The target is gamma-glutamylaminecyclotransferase.

Target sequence: MALVFVYGTLKRGQPNHRVLRDGAHGSAAFRARGRTLEPYPLVIAGEHNIPWLLHLPGSGRLVEGEVYAVDERMLRFLDDFESCPALYQRTVLRVQLLEDRAPGAEEPPAPTAVQCFVYSRATFPPEWAQLPHHDSYDSEGPHGLRYNPRENR

Starting binder sequence: NEKEDELVKYLRERFSTAEAIQIVIALQAAAQNDESMFFLVRVYKQLKRYKEAEDRKIMGLLGFKNF

Here is the predicted structure of the unmutated complex.
Amino acid sequence: MALVFVYGTLKRGQPNHRVLRDGAHGSAAFRARGRTLEPYPLVIAGEHNIPWLLHLPGSGRLVEGEVYAVDERMLRFLDDFESCPALYQRTVLRVQLLEDRAPGAEEPPAPTAVQCFVYSRATFPPEWAQLPHHDSYDSEGPHGLRYNPRENR
Amino acid sequence: NEKEDELVKYLRERFSTAEAIQIVIALQAAAQNDESMFFLVRVYKQLKRYKEAEDRKIMGLLGFKNF
């Protein structure tokens, strides 16, 4: 069982989320929404408008996403799906879990942070770091950069 | 496509499949645009398929079953 943080097209409501729900790939269980503890550049880049998390910890913004608990089979599938290590690298980052406040007595519960795997890109054209930095990805968002699915390329 | 097949053939003629995969990973790190990145991903995937087939043949020769 491993924790994976997803920030782009694998999130609920995003174009590739269905691969996490497909039991033929293994199992993935939603745990929580999350936000990275360190900033990273999340950019939409290239002719296919793909969201990229650039491996520049300390730059960009705190990135919102989702944390899934995945079995070993799903992790191997995701490595293949992300063409790791050629296209994306799988690294570890810390994620603050975001949850609704418990009803009743206290102020918000103490934040919980966990280590997660994430798929990010370590090398990239330098101009990508100058693209707009997002704190959250939505393929239908106001940026106007519509994701071009693999089947249309 | 033809360019992908040509590069795969070129690399496999000169290197082991494992070496070719490492070369493509290094080329990926130097790619200057997303067109080059995705071209190299497709080459990488073809080489991975060759590597998997080679591994299955070796496991068959050694008498191993799926694990």

All complexes described here were modelled, and all binding outcomes are predictions rather than measurements.

## Trial 1

The mutations I25V, Q32F and F38Y greatly weakened predicted affinity. In the starting binder, I25 lay against target P85 and A86, Q32 grazed target P125, and F38 nestled among target H48, I50, W52 and L87. The variant could not be placed reliably, so no single mutation could be blamed. The starting design remained the parent sequence.

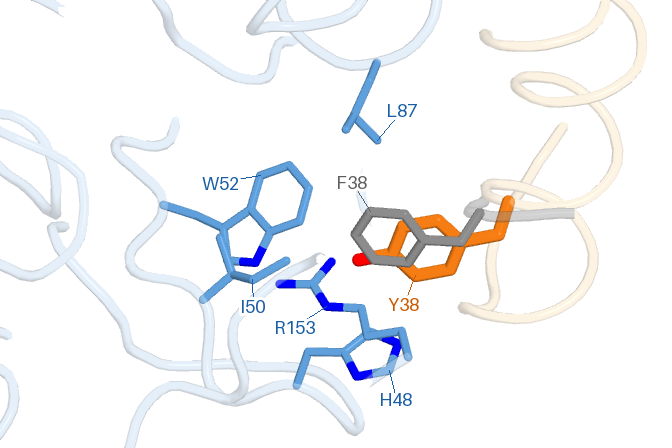
F38Y near target H48, I50, W52 and L87, with the old side chain gray, the new one orange and target residues blue. Each close-up shows one of several predicted models, with close polar atoms joined by dashes; the text follows the consensus of the predictions, so the two can differ.

## Trial 2

With F38D, V41T and Y44F, predicted binding worsened sharply, and no dependable complex emerged. The binder's F38 and V41 had both touched target L87, while its Y44 hydrogen-bonded to the target's C84 backbone. Putting a charge and a hydroxyl against a largely nonpolar patch may have been costly. The mutations were discarded.

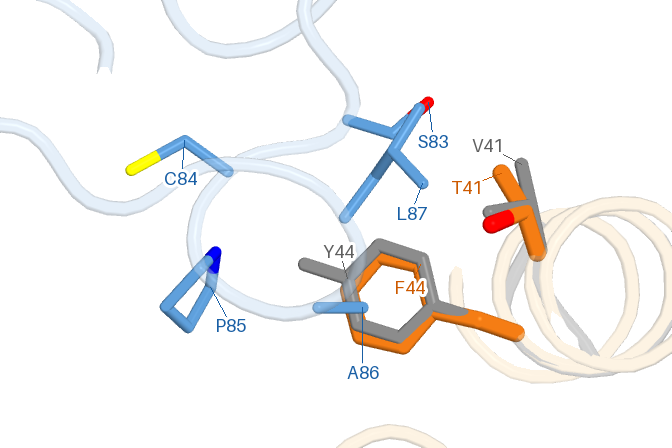
Y44F and V41T, laid onto the parent's pose, beside target S83 to L87.

## Trial 3

The Q28A variant gained predicted affinity. On helix 2, alanine gave up one of glutamine's hydrogen bonds to target R121 but kept the backbone bond and the contact with target A86. The binder's A29 and A31 formed new backbone bonds to R121, although A29 lost its bond to target T123. A smaller side chain may have let this stretch of backbone settle against the arginine. This became the parent sequence.

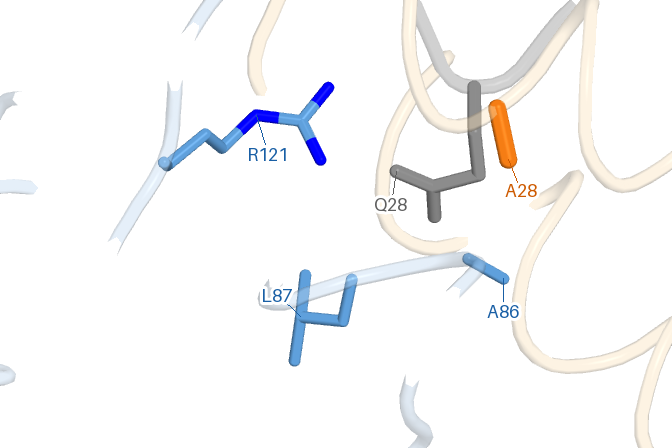
Q28A beside target A86, L87 and R121.

## Trial 4

N33Y was predicted to bind about as well as the parent sequence. Asparagine and tyrosine alike only brushed target P125 from the binder's loop, so the ring apparently found little to grip. It was not kept.

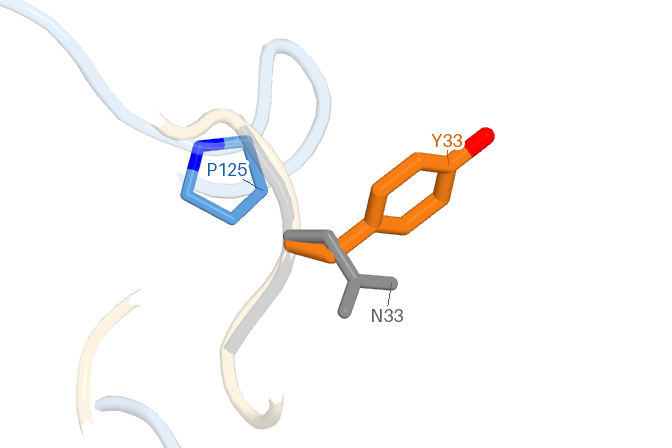
N33Y near target P125.

## Trial 5

The binder was altered by Q32R, and its modelled grip stayed much as it was. Glutamine in this loop had rested on target T123 and F124. Arginine retained only T123 and found no partner for its charge. The parent sequence stood.

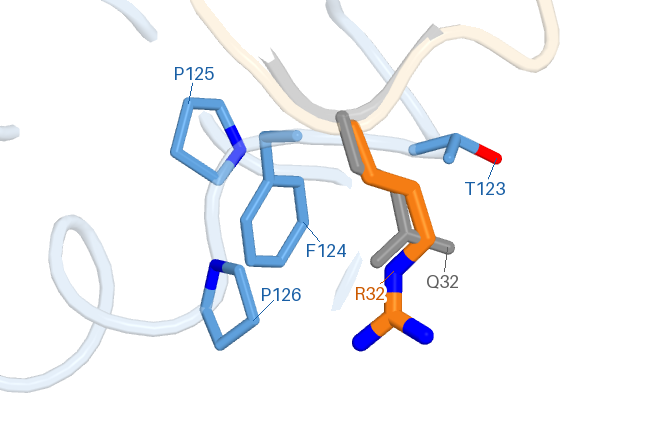
Q32R beside target T123 to P126.

## Trial 6

Together, A29D, D34A and M37I greatly reduced predicted affinity, leaving the binder's position uncertain. Its A29 backbone had bonded to target R121, D34 to target W128, and M37 had reached among target W52, R121, P125 and W128. Branched isoleucine may fit where flexible methionine did only with difficulty, but its effect was not isolated. None was retained.

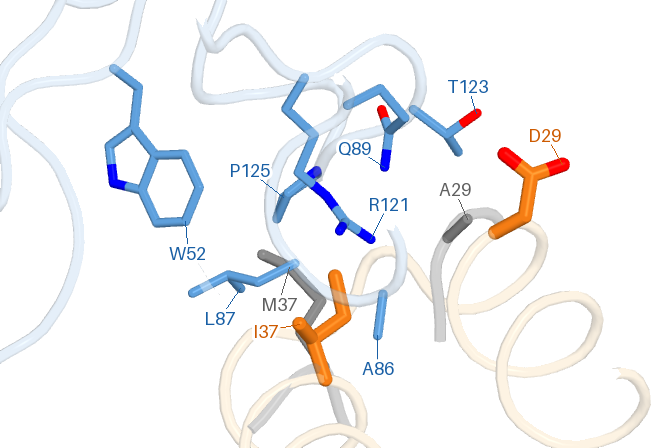
M37I and A29D, laid onto the parent's pose, near target W52, R121, T123 and P125.

## Trial 7

For N33D, V41A and Y44F, predicted binding improved. On helix 3, F44 lacked tyrosine's hydrogen bond to the target's C84 backbone but spread across target S83, C84, P85 and A86. A41 kept contact with target L87 while losing A86, and D33 remained peripheral.

Elsewhere, the binder's A29 and A31 lost their bonds to target R121, while A29 regained target T123 and D34 bonded to the target's E47 backbone. Less bulk at 41 may have helped the ring lie closer, though the credit belongs to the set. All three entered the parent sequence.

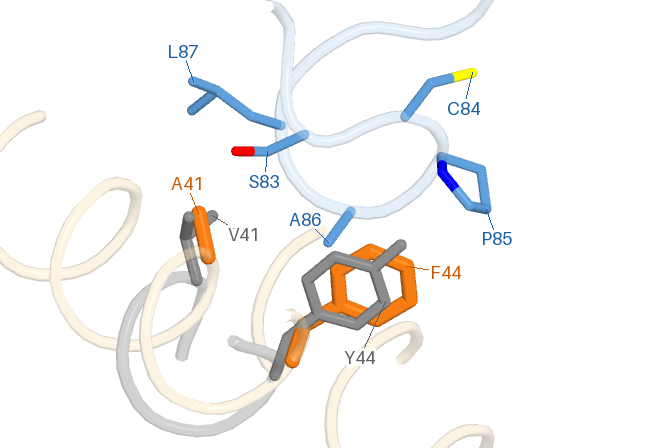
Y44F and V41A against target S83 to L87.

## Trial 8

The Q32I, F38Q and F44Y variant roughly kept its predicted affinity. I32 only skimmed the target, and Q38 lost phenylalanine's close fit with target H48, I50 and L87. Y44 preserved the ring's contacts and restored the bond to the target's C84 backbone. Gains may have offset losses, but phenylalanine at 38 was evidently dispensable in this combination. The parent sequence was unchanged.

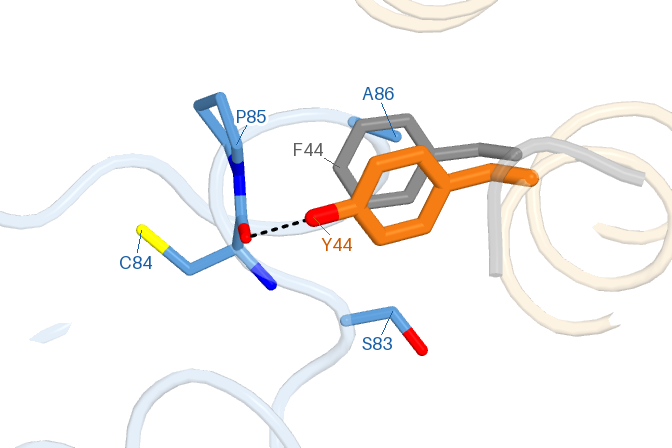
F44Y against target S83 to A86.

## Trial 9

Carrying I25V, M37E and F44W, the design was a far weaker predicted binder, with no trustworthy placement. The binder's I25 and F44 had both met target P85, and M37 had lain against target R121, P125 and W128. Burying glutamate or accommodating bulky tryptophan could each have been costly. The variant was dropped.

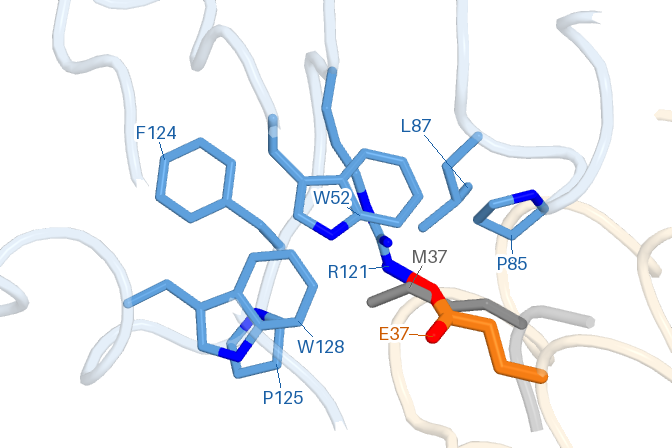
M37E among target W52, R121, P125 and W128.

## Trial 10

The mutations E35L, M37V and R49N loosened the modelled grip greatly, and the complex was poorly defined. The binder's E35 had hydrogen-bonded to target H48, despite lying near the like-charged target E47, and R49 had formed a salt bridge with target D80. Leucine and asparagine could not reproduce those respective interactions, and valine lacked methionine's reach. The set was rejected.

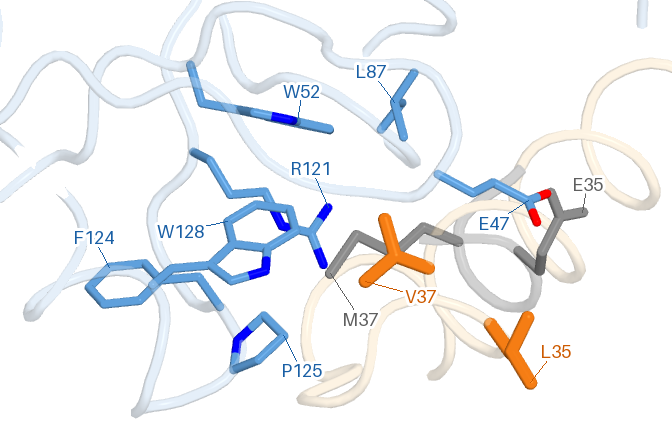
M37V and E35L near target E47, W52, R121, P125 and W128.

## Trial 11

R49G greatly weakened predicted affinity. Glycine made no lasting contact in place of the salt bridge to target D80, and the binder's K45 lost its bridge to D80 too. The binder's K48 picked one up, evidently without compensating. This single mutation suggested that arginine anchored this part of helix 3, although glycine may also have destabilized the helix. R49 stayed.

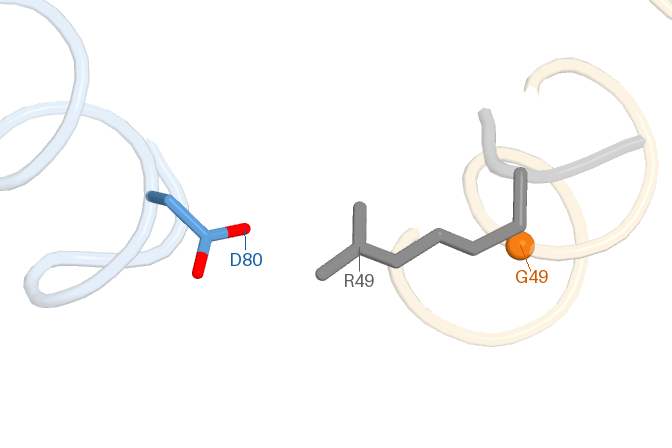
R49G opposite target D80.

## Trial 12

With F44G, predicted binding worsened. The ring had covered target S83 to A86, whereas glycine scarcely reached P85 and A86. Helix 2 also changed its contacts: the binder's I21 and I25 gained some, but A28 and A29 lost their backbone bonds to target R121 and T123. The ring probably both covered surface and helped position the binder, and it was retained.

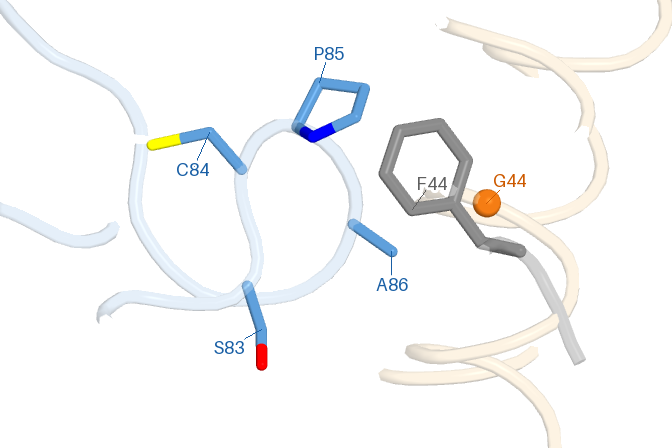
F44G beside target S83 to A86.

## Trial 13

The A28V, A41S and F44M variant lost much of its predicted affinity. V28 still touched target A86 but lacked the backbone bond to target R121, and the binder's A29 lost its bond to target T123. S41 and M44 met the same target residues as their predecessors. The missing bonds may have mattered, though the contacts did not identify a culprit. The parent sequence stood.

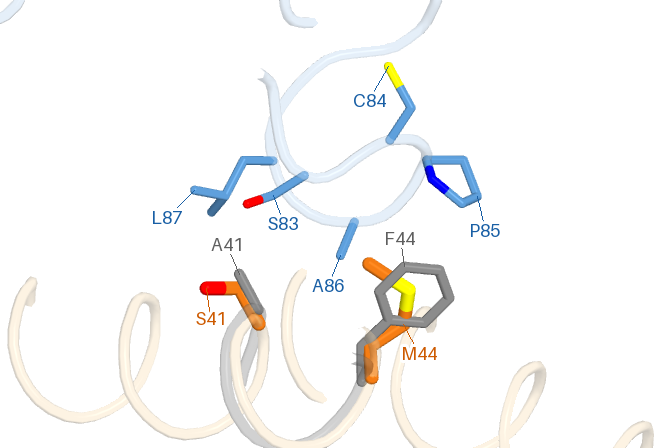
F44M and A41S against target S83 to L87.

## Trial 14

With A29K, Q32N and R49F, the design was predicted to be a much weaker binder and had no reliable docking position. The binder's A29 had bonded through its backbone to target T123, where lysine might have caused crowding, while Q32 was marginal. Phenylalanine could not replace the salt bridge to target D80, a plausible contributor given R49G. Nothing was carried forward.

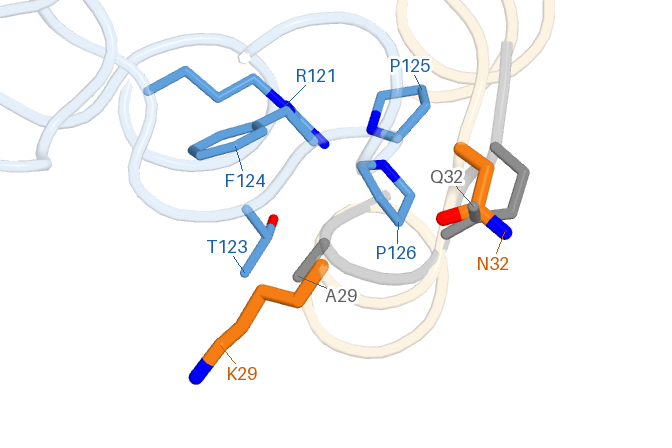
A29K and Q32N, laid onto the parent's pose, near target R121 and T123 to P126.

## Trial 15

A28T left the modelled grip about as it was. Threonine preserved both the contact with target A86 and the backbone bond to target R121, and the binder's I25 gained contact with A86. Since threonine is branched like valine, branching alone seemed unlikely to explain trial 13. Alanine stayed.

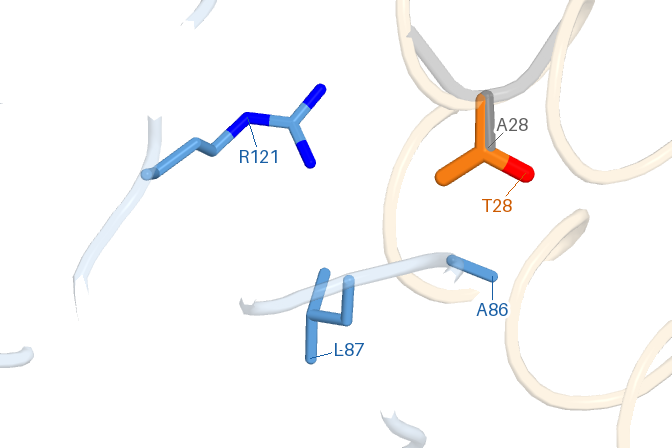
A28T beside target A86, L87 and R121.

## Trial 16

Combining A29G, F44M and R49N sharply lowered predicted affinity. G29 lost the backbone bond to target T123, M44 held only target P85 and A86, and N49 no longer engaged target D80. With three parts of the interface eroded together, their shares could not be separated. The variant was set aside.

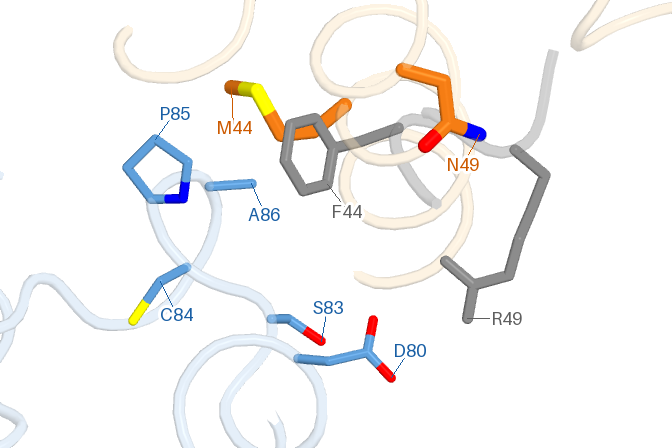
F44M and R49N near target D80 and S83 to A86.

## Trial 17

For D34S, K45A and R49I, predicted binding worsened greatly, and the binder could not be positioned with confidence. Its D34 had touched target G46 and W128 and bonded to the target's E47 backbone. K45 and R49 had both formed salt bridges with target D80, so removing both charges probably contributed. The mutations were not adopted.

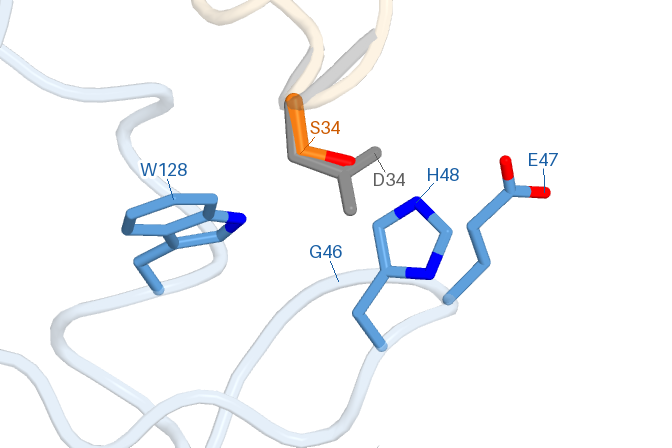
D34S, laid onto the parent's pose, near target G46, E47, H48 and W128.

## The final design

The best design came from trial 7 and carried Q28A, N33D, V41A and Y44F. It was predicted to bind far better than the starting binder, with a confidently modelled interface.

Final sequence: NEKEDELVKYLRERFSTAEAIQIVIALAAAAQDDESMFFLARVFKQLKRYKEAEDRKIMGLLGFKNF

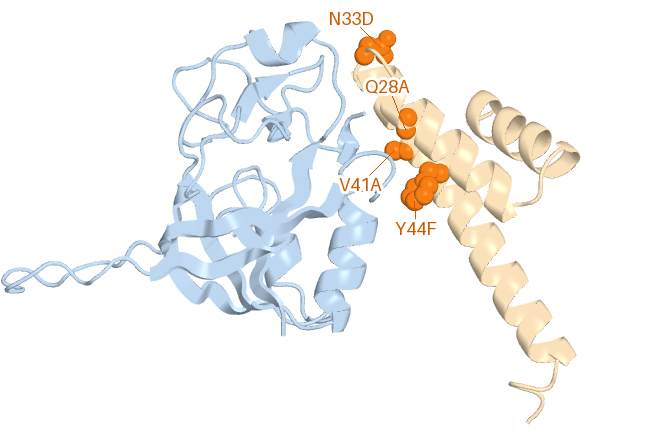
The final complex, with the target pale blue, the binder pale orange and the side chains that differ from the start as orange spheres.

## What this target wants

The predictions favored positive charge facing target D80, supplied by the binder's R49 and K45. Every variant lacking R49 fared far worse. They also favored an aromatic ring at binder position 44 over target S83 to A86: phenylalanine served, tyrosine was tolerated in one combination, and glycine was detrimental. Nearby, small A41 sufficed against target L87.

On helix 2, the predictions favored alanine or threonine at 28, with the backbone at 28 and 29 free to bond to target R121 and T123. The binder's I25, A29, D34, E35 and M37 appeared worth preserving, though they were changed only in combinations. F38 covered target H48, I50 and L87 but was replaceable by glutamine in one setting, and loop positions 32 and 33 offered little when changed alone.

The changes to avoid most clearly were removing the charge at 49 and stripping the ring from 44. More tentatively, the predictions disfavored acidic or branched replacements for M37 and an acid at 38.